# Mutations in a nanobody directed at an MJ1316 domain protein

The target is the MJ1316 RNA cyclic group end recognition domain-containing protein from Cystobacterineae.

Target sequence: MSHERFTTSREVYHRIRWDERFNSREFSIGYDAHGETLEEMPFNAFVPDGEIPWHRVWYFKQRHHIVWDRRERLDLLDSSQPPPA

Starting nanobody sequence: QWQLVESGGGLVQAGGSLRLSCTASGFTVSSNGTGWYRQTAGNEREWVAFIRSSGELTYADSVKGRFTISRDNAKNTVYLQMNSLKPEDTAVYYCATFIKTGGISTEYWGQGTPVTVSS

A model of the two together, with the target as the first chain:
């Protein structure tokens, strides 16, 4: 059986961005902003390969539920797909 | 404890300008990212503009060049200057900040300030 590799924040970002099953407006990104408190921004405010490096992205949230978390190694992205409109 | 209050909405003719204010209490606006969002009836809230704690600014494509987000730390207030307004900018505008501490993500939203742009 294949070895299960934990998805990277870059991979998660691009899935949400380009997979039509996801509505990017529902998502937000948590990142390390210089402290113990993570800062969160709307998914569509994030600039890929910009000032926030991928290793400082700590979680993705859909509506009110964290669906990917680096520290907890949580990846629920496939199970959190919204129904078709 | 944490509270955001929007103000400055109203009725304005197309081509006009408004400045919205988002005043925080219980936290310092420069310590967190703050965003502006808007919602029309029957639709999801959509992101408009965001200012990071660092001061970096980002805008939705639909408002670039017309809207400016800014921050006044002395007044603990974030502003949205809206110029060249169009009828499609009609919405209730909300400011929000989000923080995650100890595995819990908490959302702080204002009550909203309505903006109507007449043609």
């Amino acid at each position: 059986m294949s070895h299960e590799r934990f998805t990277t924040s870059r991979e998660v970002y691009h899935r949400i961005r380009w997979d039509e099953r996801f509505n990017s407006r529902e998502f937000s990104i948590g990142y390390d902003a210089h402290g113990e408190t993570l800062e969160e921004m709307p998914f569509n405010a994030f600039v890929p390969d910009g000032e926030i490096p991928w290793h400082r992205v700590w979680y993705f949230k859909q509506r009110h539920h964290i669906v990917w978390d680096r520290r907890e190694r949580l990846d629920l992205l496939d199970s959190s797909q919204p129904p078709p409109a | 404890q944490w509270q955001l209050v929007e103000s400055g909405g109203g009725l304005v003719q197309a081509g006009g300008s408004l400045r919205l204010s988002c005043t925080a209490s219980g936290f310092t606006v420069s310590s967190n990212g703050t965003g502006w969002y808007r919602q029309t009836a029957g639709n999801e809230r959509e992101w408009v503009a965001f200012i990071r704690s660092s001061g970096e600014l980002t805008y939705a494509d639909s408002v670039k060049g017309r809207f400016t987000i800014s921050r006044d730390n002395a007044k603990n207030t974030v502003y949205l200057q809206m110029n060249s307004l169009k009828p499609e900018d009609t919405a209730v505008y909300y400011c929000a900040t989000f923080i995650k501490t100890g595995g819990i993500s908490t959302e702080y939203w204002g009550q909203g300030t309505p903006v109507t742009v007449s043609s």

All structures and binding outcomes described here are computed predictions, with no experimental measurements behind them.

1. The starting nanobody is the initial template, meaning the best design so far. The first round mutates its glycine 33 to glutamate in CDR1, where the backbone hydrogen-bonds to target Glu39. With this mutation, the binder is predicted to grip the target worse, and the template is kept. No reliable bound structure emerges, but a side chain here may crowd the interface, and an acidic one may also repel Glu39.

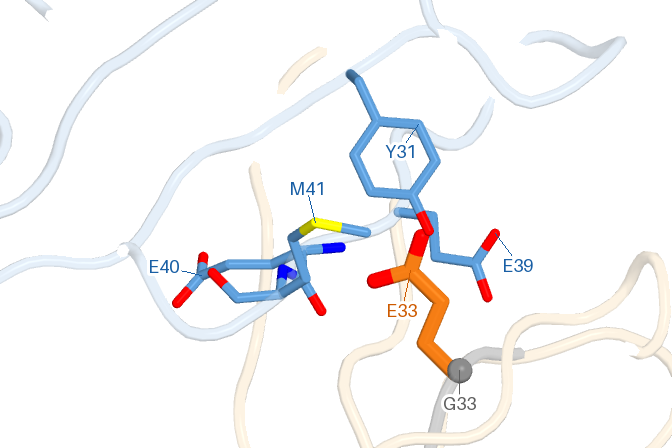
Glycine 33 to glutamate, overlaid on the template's pose near target Tyr31, Glu39, Glu40 and Met41, with the old residue gray, the new one orange and target residues blue. Throughout, dashed lines are the polar contacts of just the one model drawn; a bond that most other predictions lack is treated as absent in the text.

2. This round combines glycine 33 to lysine with lysine 100 to glutamine. Binder Gly33 bonds to target Glu39, while Lys100 in CDR3 rests against target Leu38 and Tyr59. By the model's reckoning, the variant is a far weaker binder than the template, and it is dropped. Its placement is uncertain, and neither mutation can be blamed individually.

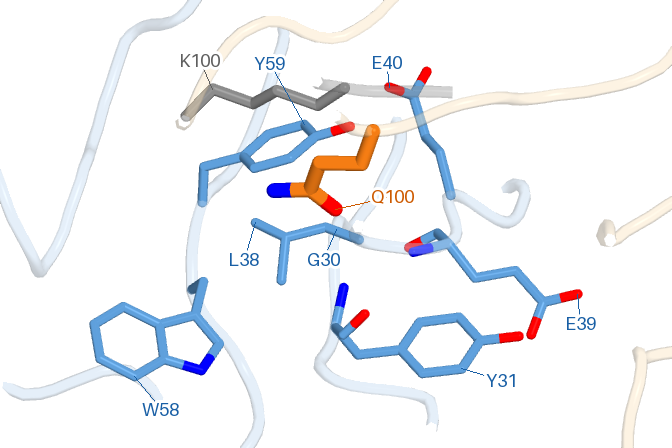
Lysine 100 to glutamine, overlaid on the template's pose near target Leu38, Glu39, Glu40 and Tyr59.

3. Lysine 100 to phenylalanine accompanies serine 105 to glutamate in CDR3. The lysine touches target Leu38 and Tyr59, and the serine hydrogen-bonds to target Glu40 and Lys61. Predicted affinity is sharply down, so the template stands. With no dependable structure, repulsion between the new glutamate and target Glu40 is only one possible cause.

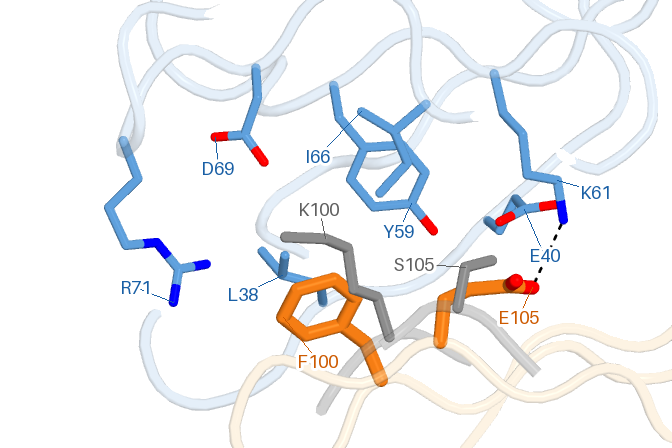
Lysine 100 to phenylalanine and serine 105 to glutamate, with target Leu38, Glu40, Tyr59 and Lys61.

4. Glycine 33 to tyrosine is paired with glycine 103 to tyrosine. The first glycine bonds to target Glu39, and the second, in CDR3, only grazes target Ile66. Computed affinity turns out much lower, and both mutations are discarded. The binding geometry is unresolved, although bulky rings in place of glycines could obstruct the target or reshape the loops.

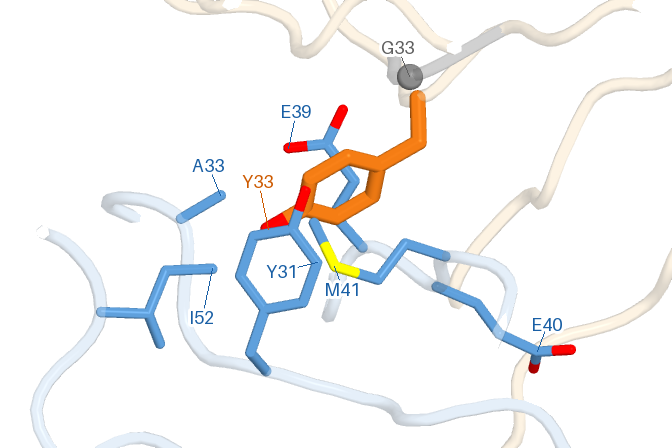
Glycine 33 to tyrosine, overlaid on the template's pose near target Tyr31, Glu39, Met41 and Ile52.

5. The mutations are arginine 52 to lysine and serine 105 to asparagine. Binder Arg52, in CDR2, lies against target Tyr31, Met41 and Ile52 and forms a salt bridge with Glu51; binder Ser105 bonds to target Glu40 and Lys61. The variant is expected to bind far less avidly than the template and is set aside. It cannot be placed reliably. Since both mutations preserve charge, side-chain shape probably matters at one or both sites.

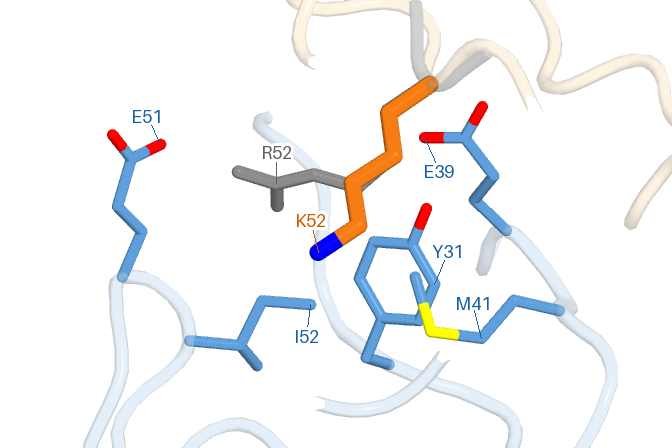
Arginine 52 to lysine, overlaid on the template's pose near target Tyr31, Met41, Glu51 and Ile52.

6. Threonine 58 to tryptophan in CDR2 joins phenylalanine 98 to tryptophan in CDR3. The threonine brushes target Ala45 and Val47, and the phenylalanine sits against target Glu40. With these mutations, the modelled binder grips the target far worse, leaving the template unchanged. Either indole may be too large for its site, but there is no trustworthy structure to confirm this.

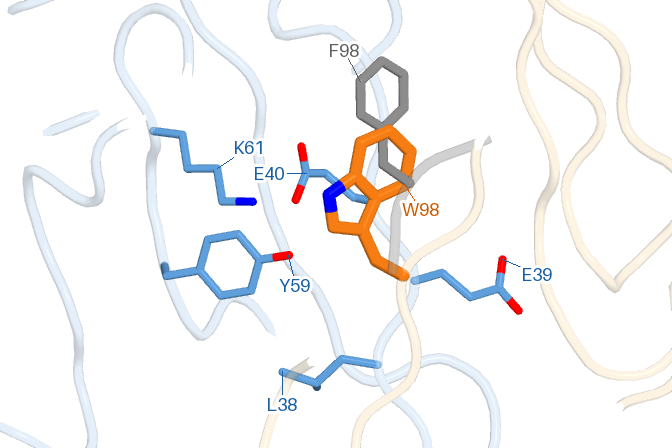
Phenylalanine 98 to tryptophan, with target Leu38, Glu40, Tyr59 and Lys61.

7. Glycine 33 to threonine and arginine 52 to serine are made together. The glycine bonds to target Glu39, and the arginine engages target Tyr31, Met41, Glu51 and Ile52. The model rates the variant a much weaker binder than the template, which is retained. No clear binding mode is found. Serine is probably too short to replace the arginine's contacts, though the threonine may also contribute.

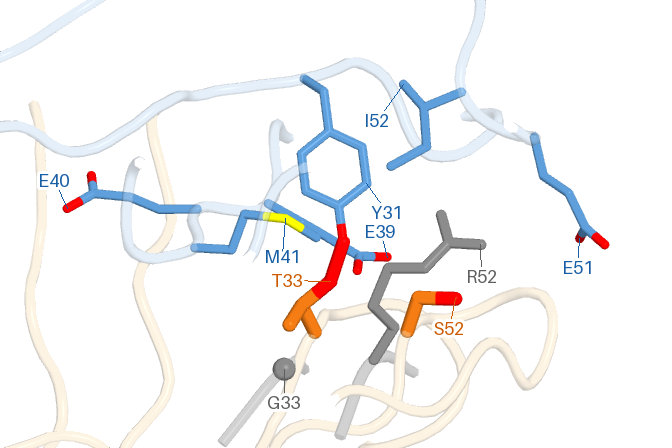
Arginine 52 to serine and glycine 33 to threonine, with target Tyr31, Glu39, Met41, Glu51 and Ile52.

8. Phenylalanine 50 to tyrosine alters a CDR2 ring that nestles against target Met41, Pro42 and Ala45. Predicted affinity falls steeply, and the mutation is rejected. Although the new contacts are uncertain, the only addition is a hydroxyl, which suggests that this nonpolar patch lacks the room or a bonding partner for it.

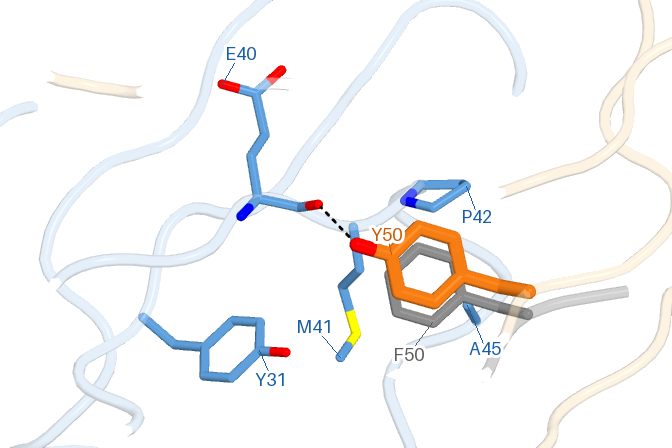
Phenylalanine 50 to tyrosine, with target Met41, Pro42 and Ala45.

9. Glutamate 56 to serine replaces a CDR2 side chain that lies against target Glu51, another negative residue. Computed affinity turns out much higher, and the variant becomes the template. Binder Ser56 hydrogen-bonds to Glu51. The likely benefit is the replacement of charge repulsion with a compatible polar contact.

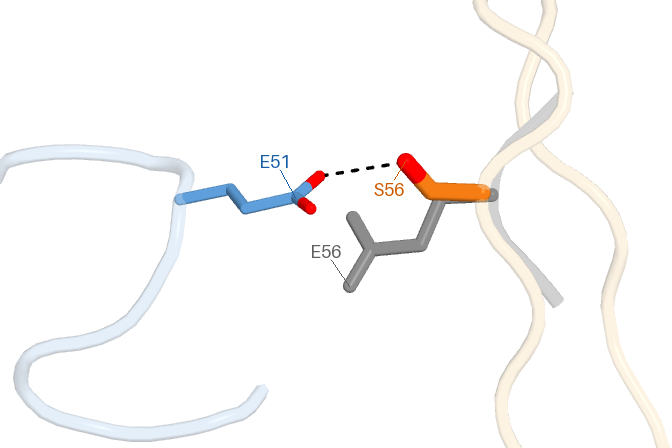
Glutamate 56 to serine, with target Glu51.

10. On the new template, serine 105 to glycine removes the side chain that bonds to target Glu40 and Lys61. The variant is expected to bind less avidly and is not kept. Glycine scarcely reaches either residue, so the lost hydrogen bonds probably account for the decline, perhaps along with greater loop flexibility.

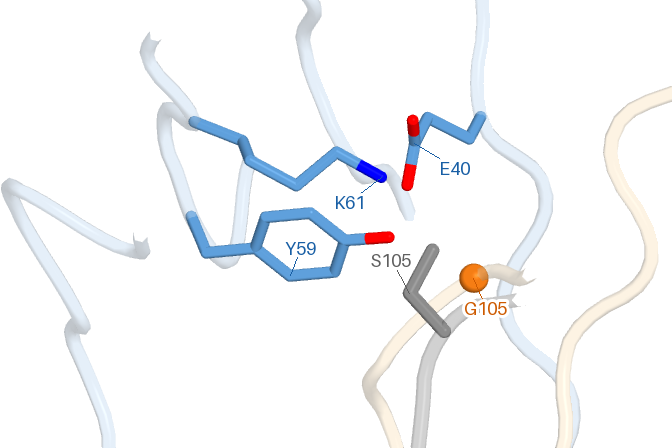
Serine 105 to glycine, with target Glu40, Tyr59 and Lys61.

11. Threonine 34 to methionine in CDR1 is combined with leucine 57 to threonine in CDR2. Neither original residue touches the target consistently. With this pair, the binder is predicted to grip the target better, and both mutations enter the template. The new residues also lack persistent contacts. Elsewhere, binder Glu44 trades a hydrogen bond to target Asn23 for a salt bridge with target Arg63, binder Lys100 leaves target Leu38, and binder Glu107 is no longer near the like charge of target Glu40. An indirect effect is plausible, but these shifts neither explain the gain clearly nor assign it to one mutation.

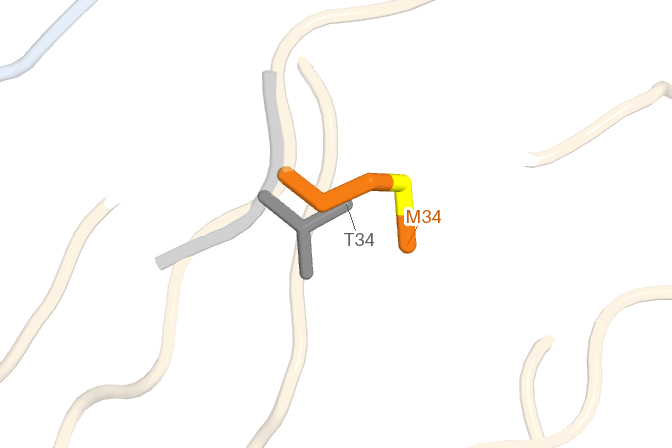
Threonine 34 to methionine, with no target residue close enough to be drawn.

12. Phenylalanine 50 to isoleucine substitutes a branched side chain for the ring covering target Met41, Pro42 and Ala45. By the model's reckoning, this is a far weaker binder than the template, so phenylalanine stays. Binder Ile50 reaches Met41 and Pro42 but misses Ala45, suggesting that a hydrophobic residue must also span the patch.

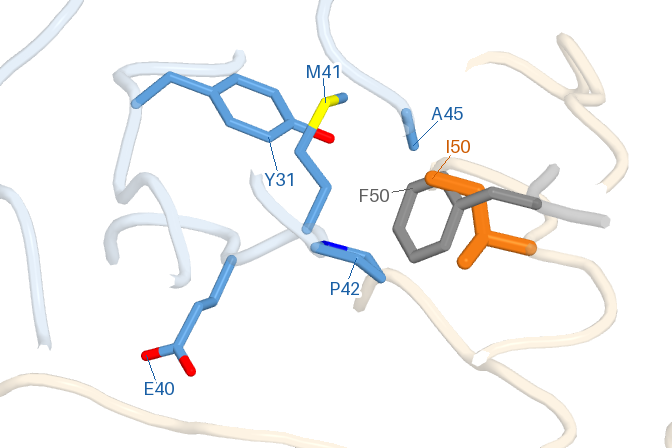
Phenylalanine 50 to isoleucine, with target Met41, Pro42 and Ala45.

13. Serine 53 to lysine changes a CDR2 residue that hydrogen-bonds to target Glu39. Predicted affinity is down, and serine is retained. The lysine bonds instead to the backbone of target Ala33. Binder Gly33, Ser54 and Phe98 gain hydrogen bonds to target Glu39, Glu51 and Glu40, respectively, and binder Glu44 moves clear of target Glu26. However, binder Ser105 loses its bonds to target Glu40 and Lys61. The longer side chain may shift the interface at a cost that the new bonds do not repay.

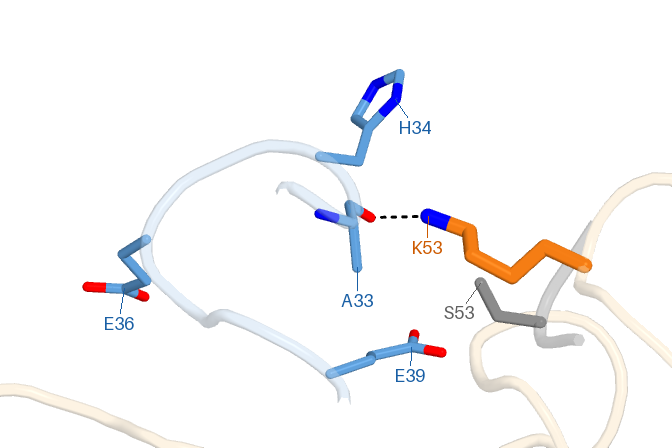
Serine 53 to lysine, with target Ala33, His34, Glu36 and Glu39.

14. Phenylalanine 50 to leucine again replaces the ring against target Met41, Pro42 and Ala45. Modelled affinity turns out far lower, and the template holds. Leucine contacts only Met41, while binder Glu44 returns from target Arg63 to Asn23. As with isoleucine, incomplete coverage of the nonpolar patch is the likely cause.

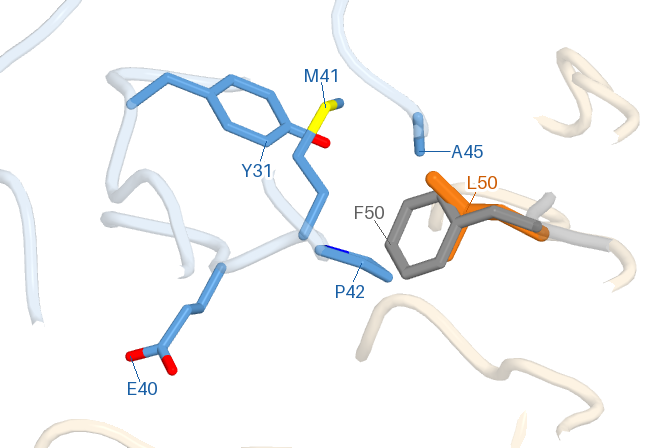
Phenylalanine 50 to leucine, with target Met41, Pro42 and Ala45.

15. Lysine 100 to valine replaces a residue that, in the current template, leans on target Tyr59 and forms a salt bridge with target Asp69. The variant is expected to bind more avidly and becomes the template. Valine gives up those contacts and settles against target Leu38, and binder Glu44 regains its bond to target Asn23. A compact hydrophobic contact may be worth more here than a salt bridge from a flexible lysine, which is costly to immobilize and strip of water.

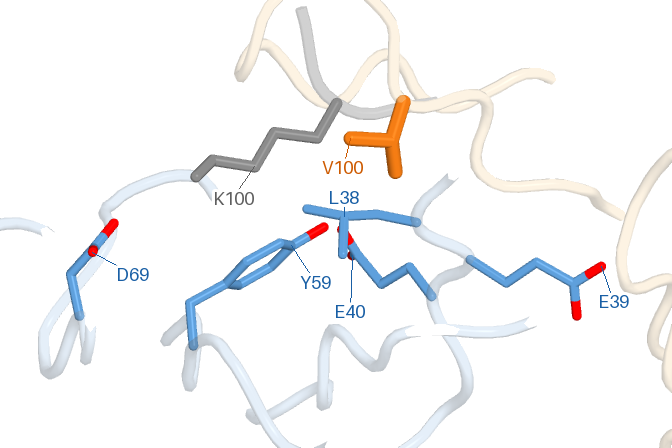
Lysine 100 to valine, with target Leu38, Tyr59 and Asp69.

16. Serine 56 to lysine introduces a positive charge where the binder hydrogen-bonds to target Glu51. With this mutation, the predicted grip is about the same, and the template keeps serine. Lysine lies against Glu51 and forms a salt bridge with it. The tie suggests that removing the negative charge at this position matters more than supplying a positive one.

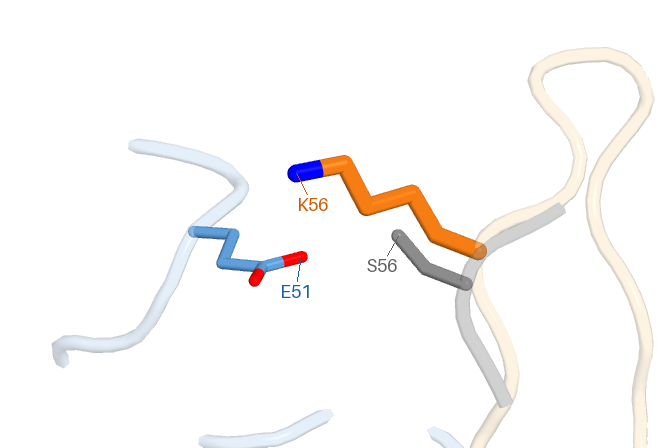
Serine 56 to lysine, with target Glu51.

17. Isoleucine 104 to arginine alters a CDR3 residue with no lasting target contact. The model judges the variant about as good a binder as the template, and it is not carried forward. Arginine likewise finds no regular partner, which probably explains why so large a chemical change is tolerated.

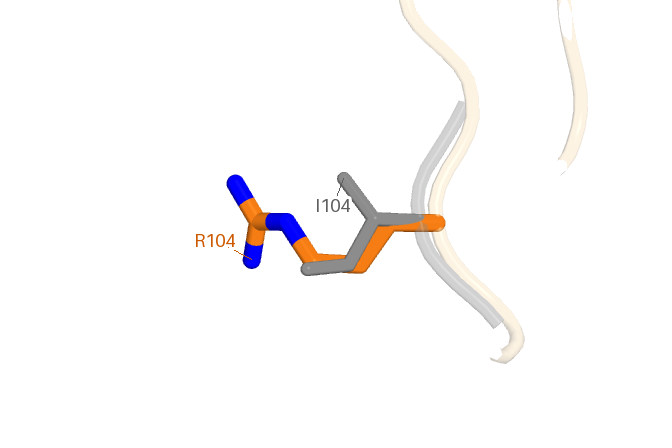
Isoleucine 104 to arginine, with no target residue close enough to be drawn.

18. Serine 105 to arginine lengthens the side chain that bonds to target Glu40 and Lys61. Predicted affinity drops sharply, so serine remains. Arginine makes neither bond and lies against target Tyr59 and Ile66, while binder Glu44 loses its bond to target Asn23. Although its charge complements Glu40, arginine appears too long to occupy the serine's site.

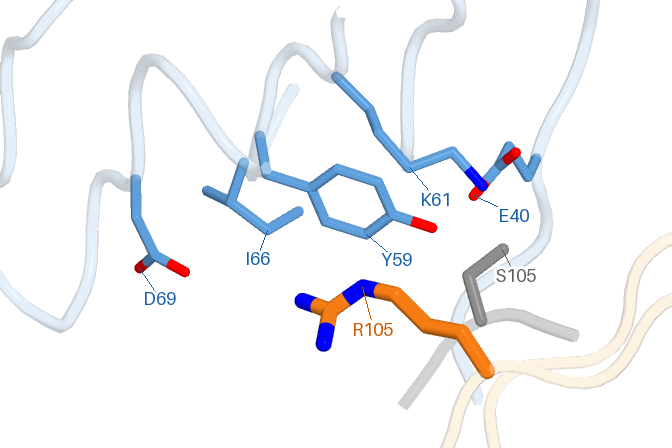
Serine 105 to arginine, with target Glu40, Tyr59, Lys61 and Ile66.

19. Glycine 33 to asparagine adds a side chain where the template now only skims target Glu39. Computed affinity turns out lower, and glycine is kept. The asparagine touches Glu39 and hydrogen-bonds to target Tyr31 and the backbone of target Glu40; binder Arg52 also gains a bond to Tyr31. These added contacts do not explain the loss, which may reflect crowding or backbone strain.

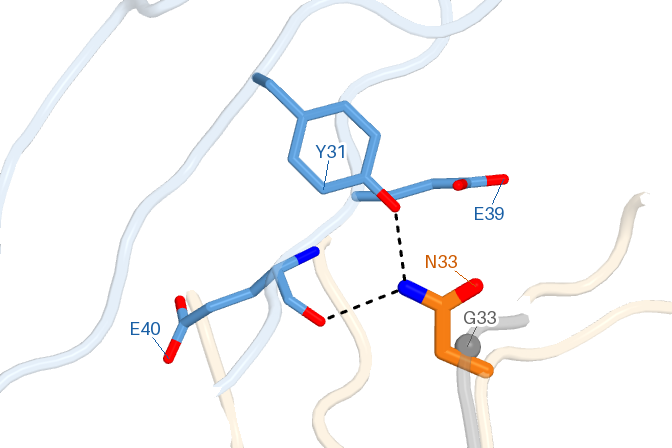
Glycine 33 to asparagine, with target Tyr31, Glu39 and Glu40.

The highest-ranked design is the template from round 15, carrying threonine 34 to methionine, glutamate 56 to serine, leucine 57 to threonine and lysine 100 to valine. It is predicted to bind far better than the starting nanobody, and its interface is modelled with confidence.

Final nanobody sequence: QWQLVESGGGLVQAGGSLRLSCTASGFTVSSNGMGWYRQTAGNEREWVAFIRSSGSTTYADSVKGRFTISRDNAKNTVYLQMNSLKPEDTAVYYCATFIVTGGISTEYWGQGTPVTVSS

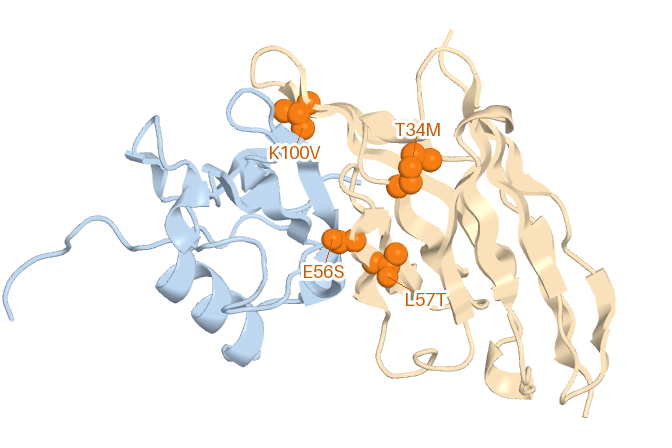
The whole final complex, with the target pale blue, the binder pale orange and the side chains that differ from the start as orange spheres.

The predictions favor a binder that covers the target's nonpolar Met41, Pro42 and Ala45 with aromatic rings. Binder position 50 strongly prefers phenylalanine to tyrosine, isoleucine or leucine. Framework Tyr37 and Trp47 share this patch, though neither is varied. Binder Arg52 spans target Tyr31, Met41, Glu51 and Ile52, and binder Phe98 rests on target Glu40. Both seem worth keeping, although their replacements are tested only alongside other mutations.

Around this core, the predictions favor small side chains on the binder: serine at 53 for target His34 and Glu39, serine at 105 for target Glu40 and Lys61, valine at 100 for target Leu38, and glycine at 33. Position 56, facing target Glu51, accepts serine or lysine. Binder Met34 and Thr57 are favored as a pair, and the unvaried binder Glu46 and Glu107 add salt bridges to target Arg25 and Lys61, respectively. The choices to avoid, on these predictions, are a negative charge at 56, a side chain at 33, a long basic residue at 53 or 105, loss of the hydroxyl at 105, and any of the tested departures from phenylalanine at 50.